Client: The target is a DUF2007 domain-containing protein from Methanomicrobiaceae.

Target sequence: MVIRVHEQKDLIEKVKLVFSNYTDLDIVMGELASLGFLRTGGNPDILALENTELELYIHINIDNNEKILNYEVLTFDDIKKSLE

Starting antibody Fv: VH: EVKLHQSGAELVNPGASVKISCKAPGYLFKISATEWVKQRPGHGLEWIGEISPFFRTINYNEKFKDKATFTADTSSNTAYMQLSSLTSDDSAVYYCAKHSPVYWGQGTTVTVSS VL: DIELTQSPSSMYASLGERVTITCKASQDIRHNVNWFQQKPGKSPKTLIYHSNVLFDGVPSRFSGSGSGQDYSLIISSLEFEDMGIYYCLQDRSLPYTFGGGTKLELK

A model of the two together, with the target as the first chain:
Amino acid sequence: MVIRVHEQKDLIEKVKLVFSNYTDLDIVMGELASLGFLRTGGNPDILALENTELELYIHINIDNNEKILNYEVLTFDDIKKSLE
Amino acid sequence: EVKLHQSGAELVNPGASVKISCKAPGYLFKISATEWVKQRPGHGLEWIGEISPFFRTINYNEKFKDKATFTADTSSNTAYMQLSSLTSDDSAVYYCAKHSPVYWGQGTTVTVSS
Amino acid sequence: DIELTQSPSSMYASLGERVTITCKASQDIRHNVNWFQQKPGKSPKTLIYHSNVLFDGVPSRFSGSGSGQDYSLIISSLEFEDMGIYYCLQDRSLPYTFGGGTKLELK
């Protein structure tokens, strides 16, 4: 429990660094893939990724030119509450 | 380990319909898309489409838009694909998968009698 | 639709050999390629996602490389259990499309 909570927090910080260090969507997607994030489907304006082991979810909003507009990191608990 | 369970094999008459299920219990898979894939000898693997209950989106491969219909029951973590107006060309193994597709079900064999 | 061309369509290799299977896309897919292994009568098994990220539980002898339109799956030292058919899939653009497959047989 405690070790996994610290691993989750560490992964959130790594995700923030990826978006802080890179603006190119393809580079960002490669960095997130290396952190264990898998695409969960998507639409033209929103990309979604999931790290099942550490129970994290990422939304990436993009424009028509695949420019990153913003992102959000959510826990599975955050998602569970929003789906109730 | 993620396990997707598909419904059993189907032997059906031409012109009938079948509905294949894909269950992924115990996970938040309702936020991920369920992908559907067709496999027949000589035609390789073909992506049929996907359903994402969270985003409320369904994307069909144009080749299958008049053949396949996707639904999902989020309370049971089960996705469904219905195939209509069956012909011998529809005889295949059908897979469900999650994440573009990365986690695969065991496959469902559909045989349309001649 | 993005067409994927796998090469070779089939091959024989000896235990311990380095095997390279290629997947060429009809347009730039920017690392959006996955690799699968399928054994007779079984469902596909994911090996690599996002061109070069090893899927959990897959032996480290498997690796992926490439960029743009040209991608490869590499088995550094072939083992008996690596027999089967290998497929690439692009997930850059809808509809997602598969390569035609590469049958790998041991000598």

Consultant: All structures and binding effects here are predicted from modelled interfaces, not measured.

Client: Numbering each chain sequentially, with H: for heavy, L: for light and no prefix for the target, does H:Ile31→Leu make a weaker binder?

Consultant: Yes, it is predicted to be weaker, so the start remains the running best. In CDR-H1, H:Ile31 rests against Tyr57 and Ile79, while the leucine variant cannot be placed reliably. This hydrophobic patch may prefer isoleucine's branching.

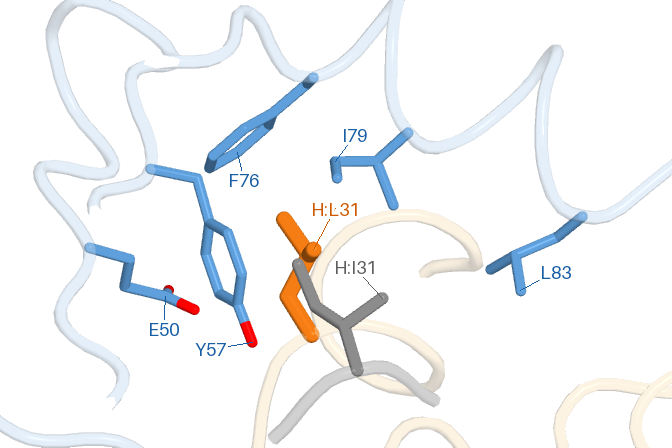
H:Ile31→Leu near Tyr57 and Ile79, with the old side chain gray, the new one orange and target residues blue. Here and below, any dashes link polar atoms that lie close in one sampled model; the description keeps to bonds found in a majority of the models.

Client: Should H:Ser100→Tyr be avoided?

Consultant: Yes, predicted binding drops sharply. This CDR-H3 serine only grazes Arg39, and with tyrosine no dependable binding arrangement emerges. There is probably too little room for a ring.

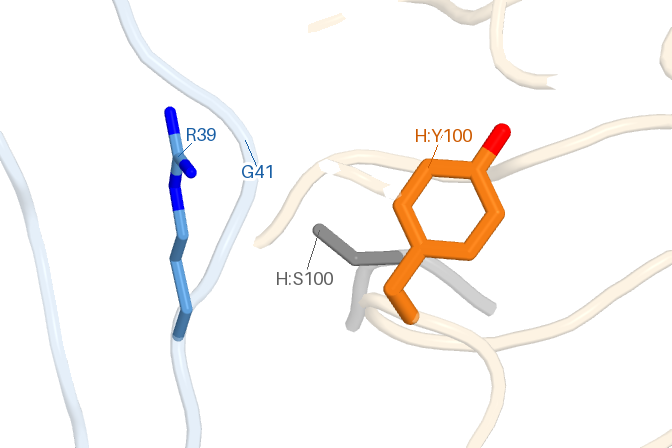
H:Ser100→Tyr beside target Arg39 and Gly41.

Client: Which way does H:Leu28→Tyr shift affinity?

Consultant: Neither way; computed affinity is about the same, so leucine stays. In CDR-H1 it touches Phe76. Tyrosine keeps that contact and also reaches Thr52, with no evident benefit.

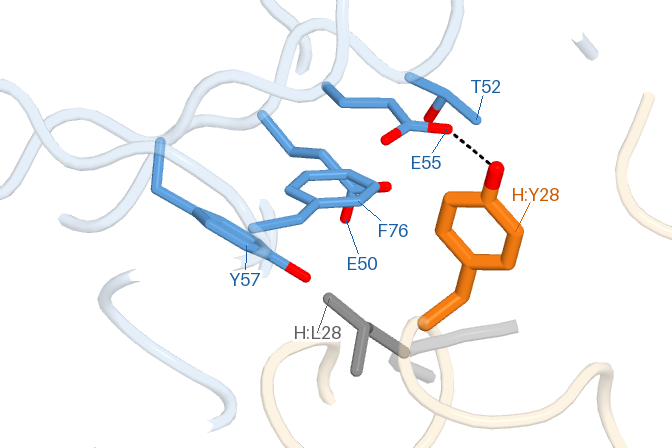
H:Leu28→Tyr near target Thr52 and Phe76.

Client: Tell me plainly whether H:Ala33→Pro helps or harms.

Consultant: It harms predicted binding. H:Ala33, in CDR-H1, makes a backbone-to-backbone hydrogen bond with Thr40, whereas proline just sits against Gly41. Proline lacks an amide hydrogen and restricts the backbone, which may explain the lost bond. A new one from H:Ser100 to the Arg39 backbone apparently cannot compensate.

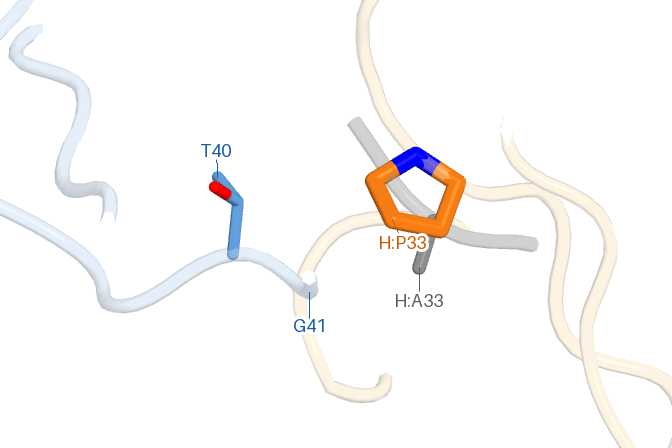
H:Ala33→Pro beside target Thr40 and Gly41.

Client: How does the L:Tyr49→Trp variant compare with the running best?

Consultant: It falls far short in predicted affinity. This framework tyrosine hydrogen-bonds to the Ala33 backbone and lies against Ala33 and Leu38. The variant has no trustworthy placement, perhaps because tryptophan is larger and lacks the hydroxyl.

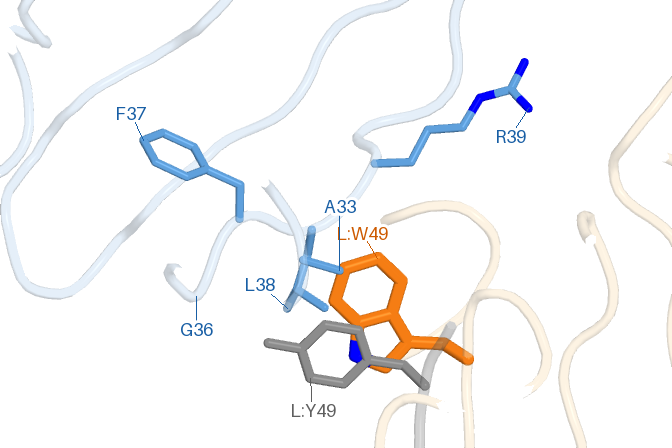
L:Tyr49→Trp near target Ala33 and Leu38.

Client: Does H:Ser32→Tyr/L:Asp91→Gly hurt binding?

Consultant: Yes, it is predicted to hurt badly. H:Ser32 in CDR-H1 brushes Thr40 and Glu50, and L:Asp91 in CDR-L3 hydrogen-bonds to Arg39 through its own backbone. The resulting complex is too uncertain to read, and this pair alone cannot show which replacement is responsible.

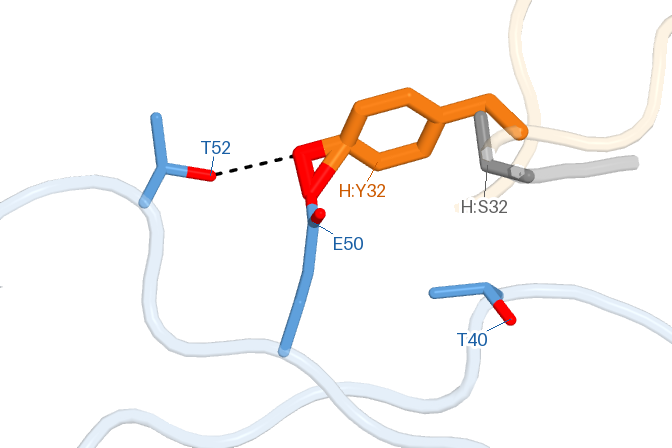
H:Ser32→Tyr near target Thr40, Glu50 and Thr52.

Client: Might H:Phe55→Ile/H:Tyr103→Glu make this a weaker binder?

Consultant: Yes, a much weaker one is expected. H:Phe55 in CDR-H2 meets Ile46, Ala48 and His59, while H:Tyr103 in CDR-H3 leans on Leu38. The variant finds no convincing fit. Losing either aromatic ring could matter, as could putting a charge beside a leucine.

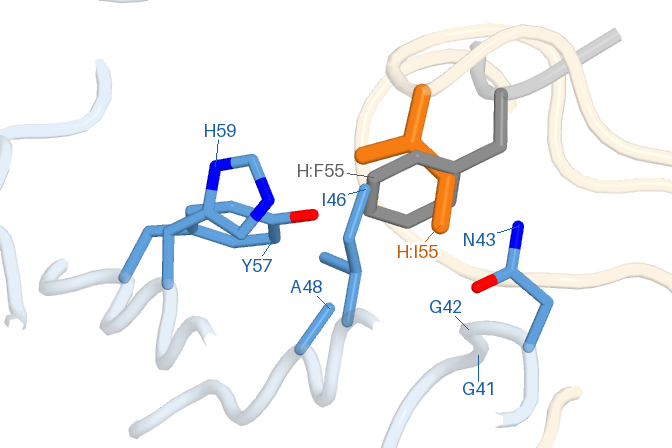
H:Phe55→Ile near target Ile46, Ala48 and His59.

Client: Should H:Lys30→Leu/H:Ser100→Val be avoided?

Consultant: No, it greatly boosts predicted binding and becomes the running best. In CDR-H1, H:Lys30 has no lasting contact, but leucine reaches Leu83. H:Val100 nestles against Arg39 and Thr40, where serine hardly engages. The H:Ile31 backbone also gains a hydrogen bond to Thr40, and L:Asp91 a salt bridge to Arg39, though H:His99 loses packing against Glu50. Added nonpolar contact plausibly helps, but neither replacement can be credited alone.

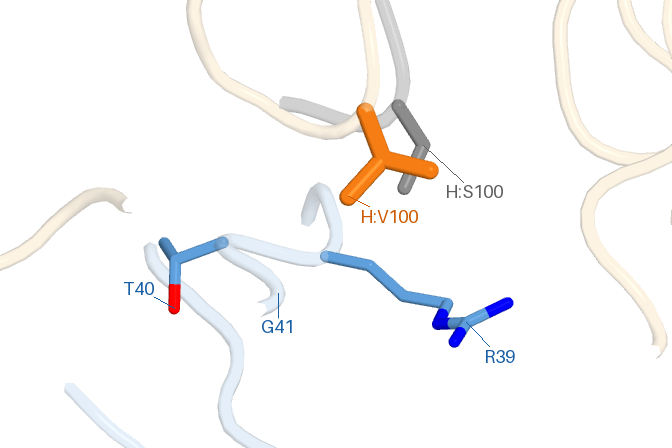
H:Ser100→Val beside target Arg39 and Thr40.

Client: Predict the direction in which H:His99→Tyr/L:Arg30→Thr shifts affinity.

Consultant: Neither direction; expected affinity is about unchanged, and the pair is not kept. In CDR-H3, tyrosine retains histidine's contacts with Leu38 and Thr40 and its hydrogen bond to Glu50, adding packing against Glu50 and Thr52. In CDR-L1, threonine gives up arginine's salt bridges to Asp26 and Glu66, while L:His31 gains a hydrogen bond to Asp26. Gains and losses may cancel.

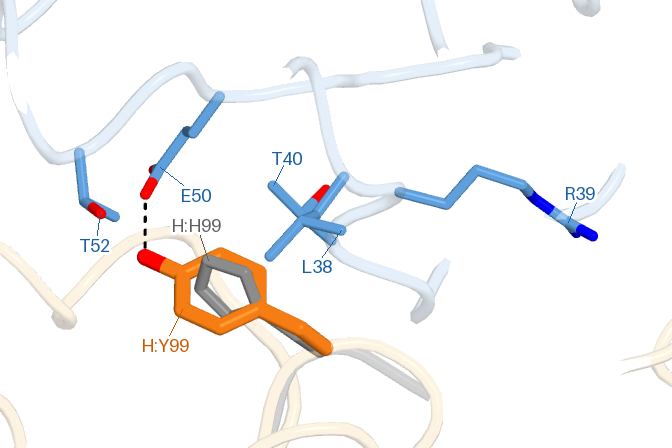
H:His99→Tyr near target Leu38, Glu50 and Thr52.

Client: Does H:Tyr103→Asp/L:Tyr96→Ala help or harm?

Consultant: It harms modelled binding severely. H:Asp103 loses the tyrosine's contact with Leu38, and L:Ala96 in CDR-L3 loses a faint one with Arg39. L:Asp56 also ends up near the like-charged Glu53. Uncovering Leu38 is a plausible cause, though not an isolated one.

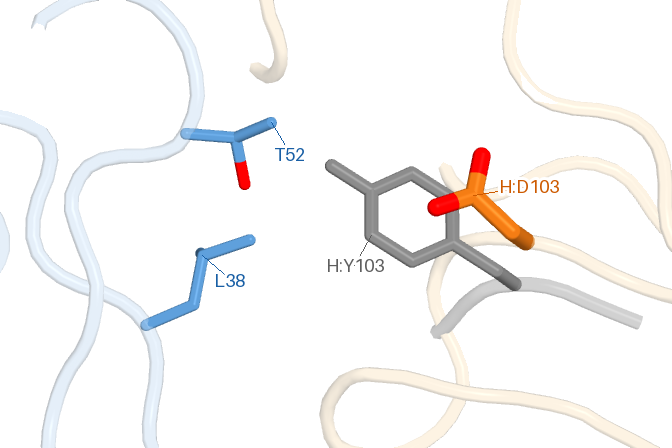
H:Tyr103→Asp near target Leu38 and Thr52.

Client: How does H:Tyr103→Ile/L:Arg92→Ser compare with the running best?

Consultant: Its computed affinity falls far short. Isoleucine, though hydrophobic, also misses Leu38. In CDR-L3, serine forfeits arginine's salt bridge to Glu66 and only skims Arg39, and the bridge from L:Asp91 to Arg39 disappears. All three variants lacking H:Tyr103 fare badly, suggesting its ring matters, but each carries a second replacement.

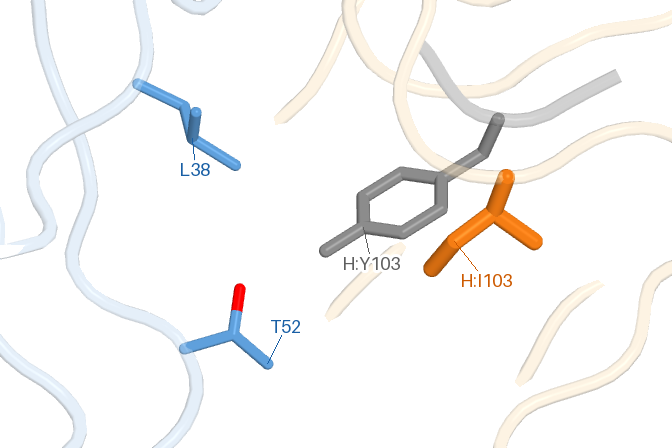
H:Tyr103→Ile near target Leu38 and Thr52.

Client: Does H:His99→Asn hurt binding?

Consultant: No, it is predicted to help, and it joins the running best. Asparagine keeps the Leu38 contact and the Glu50 hydrogen bond, trading packing against Thr40 for a hydrogen bond to the Arg39 backbone. Its compact amide may suit these polar partners better than a ring. Elsewhere, H:Asn59 gains a bond to the Gly42 backbone, and H:Phe54 shifts from His59 and Ile79 to Tyr57.

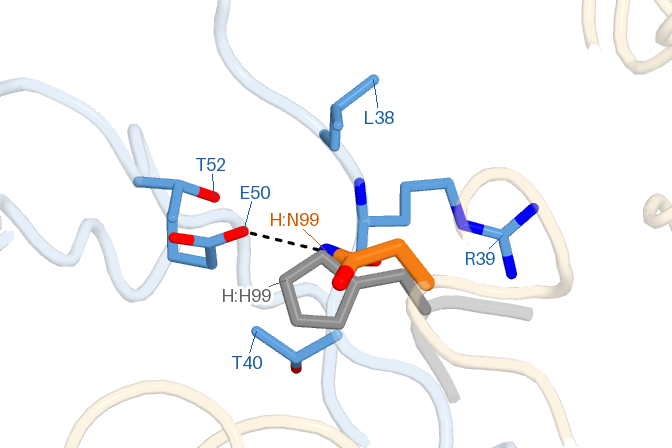
H:His99→Asn near target Leu38, Arg39 and Glu50.

Client: I wonder whether H:Phe55→Leu makes a weaker binder.

Consultant: Yes, weaker by prediction, so phenylalanine stays. Its ring now lies across Gly42, Asn43, Ile46 and Ala48, a surface leucine scarcely reaches. Neighbouring H:Ser52 and H:Thr57 lose their contacts with Gly42 too. A broad, flat side chain seems to help seat CDR-H2 on this loop.

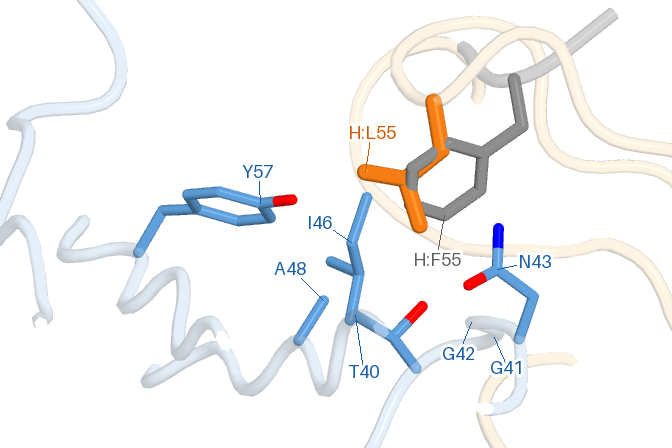
H:Phe55→Leu near target Gly42, Asn43, Ile46 and Ala48.

Client: Should L:Asp91→Gly on its own be avoided?

Consultant: No, it boosts predicted binding and is carried forward. Glycine keeps the backbone hydrogen bond to Arg39 but loses the salt bridge. Elsewhere, H:Tyr27 gains a hydrogen bond to Glu50, H:Leu28 meets Thr52 and H:Thr57 meets Asn43, while H:Leu30 leaves Leu83. The local contacts do not explain the gain; the binder may settle differently. The result also casts suspicion on H:Ser32→Tyr in the earlier pair, although the background differs.

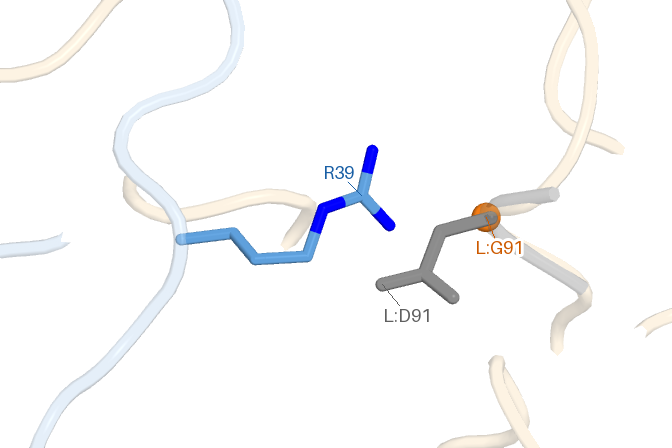
L:Asp91→Gly beside target Arg39.

Client: In which direction does H:Val102→Gln/L:Arg30→Asn move affinity?

Consultant: Downward; predicted affinity drops steeply. In CDR-H3, glutamine touches Leu38 as valine does, but is more polar. L:Asn30 touches Asp26 without arginine's salt bridges to Asp26 and Glu66, and H:Tyr27 loses its hydrogen bonds to Glu50 and the Leu56 backbone. The earlier L:Thr30 variant loses the same bridges at no net cost, so their loss alone may not explain this.

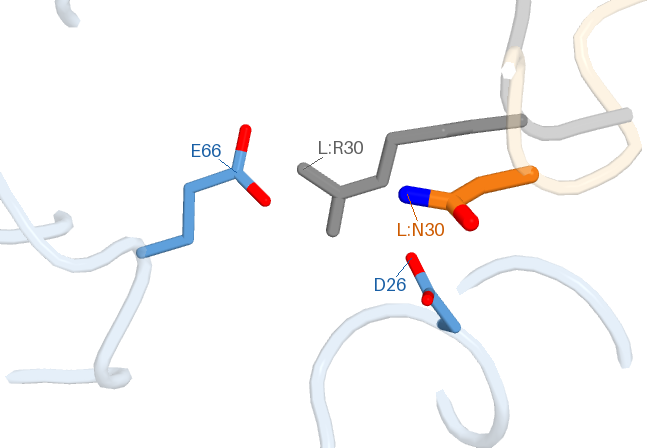
L:Arg30→Asn near target Asp26 and Glu66.

Client: Which design comes out best overall?

Consultant: The one carrying H:Lys30→Leu/H:His99→Asn/H:Ser100→Val/L:Asp91→Gly. It is predicted to bind far better than the start, with a confidently modelled interface.

Final sequence: VH: EVKLHQSGAELVNPGASVKISCKAPGYLFLISATEWVKQRPGHGLEWIGEISPFFRTINYNEKFKDKATFTADTSSNTAYMQLSSLTSDDSAVYYCAKNVPVYWGQGTTVTVSS VL: DIELTQSPSSMYASLGERVTITCKASQDIRHNVNWFQQKPGKSPKTLIYHSNVLFDGVPSRFSGSGSGQDYSLIISSLEFEDMGIYYCLQGRSLPYTFGGGTKLELK

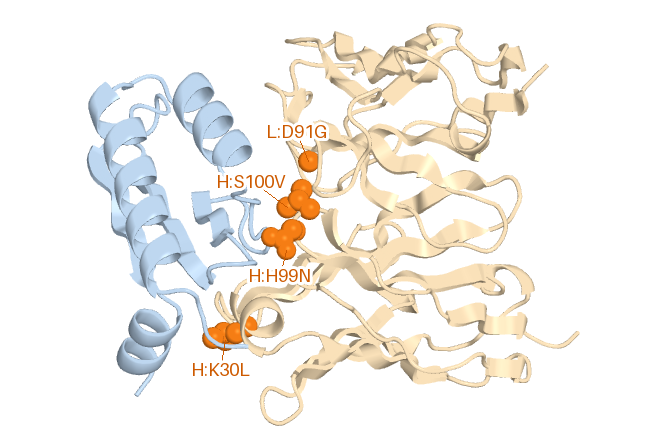
The whole final complex, with the target pale blue, the binder pale orange and side chains that differ from the start as orange spheres.

Client: What does this target want from a binder?

Consultant: The predictions favor a close fit along its loop from Leu38 to Asn43. That means a small amide at H:99 bonding to Arg39 and Glu50, an aromatic ring at H:55 over Gly42, and backbone hydrogen bonds from H:Ala33 to Thr40 and L:Gly91 to Arg39. Compact, nonpolar H:Val100 is favored together with H:Leu30.

They also favor keeping L:Tyr49, and probably H:Val102 and H:Tyr103, around Leu38, and H:Ile31 against Tyr57 and Ile79. L:Arg30 and L:Arg92 complement the acidic patch of Asp26 and Glu66, though their separate worth is unknown.

They argue against extra bulk like tyrosine at H:100 or tryptophan at L:49, against proline at H:33, and against assuming hydrophobic residues are interchangeable: leucine falls short at both H:31 and H:55.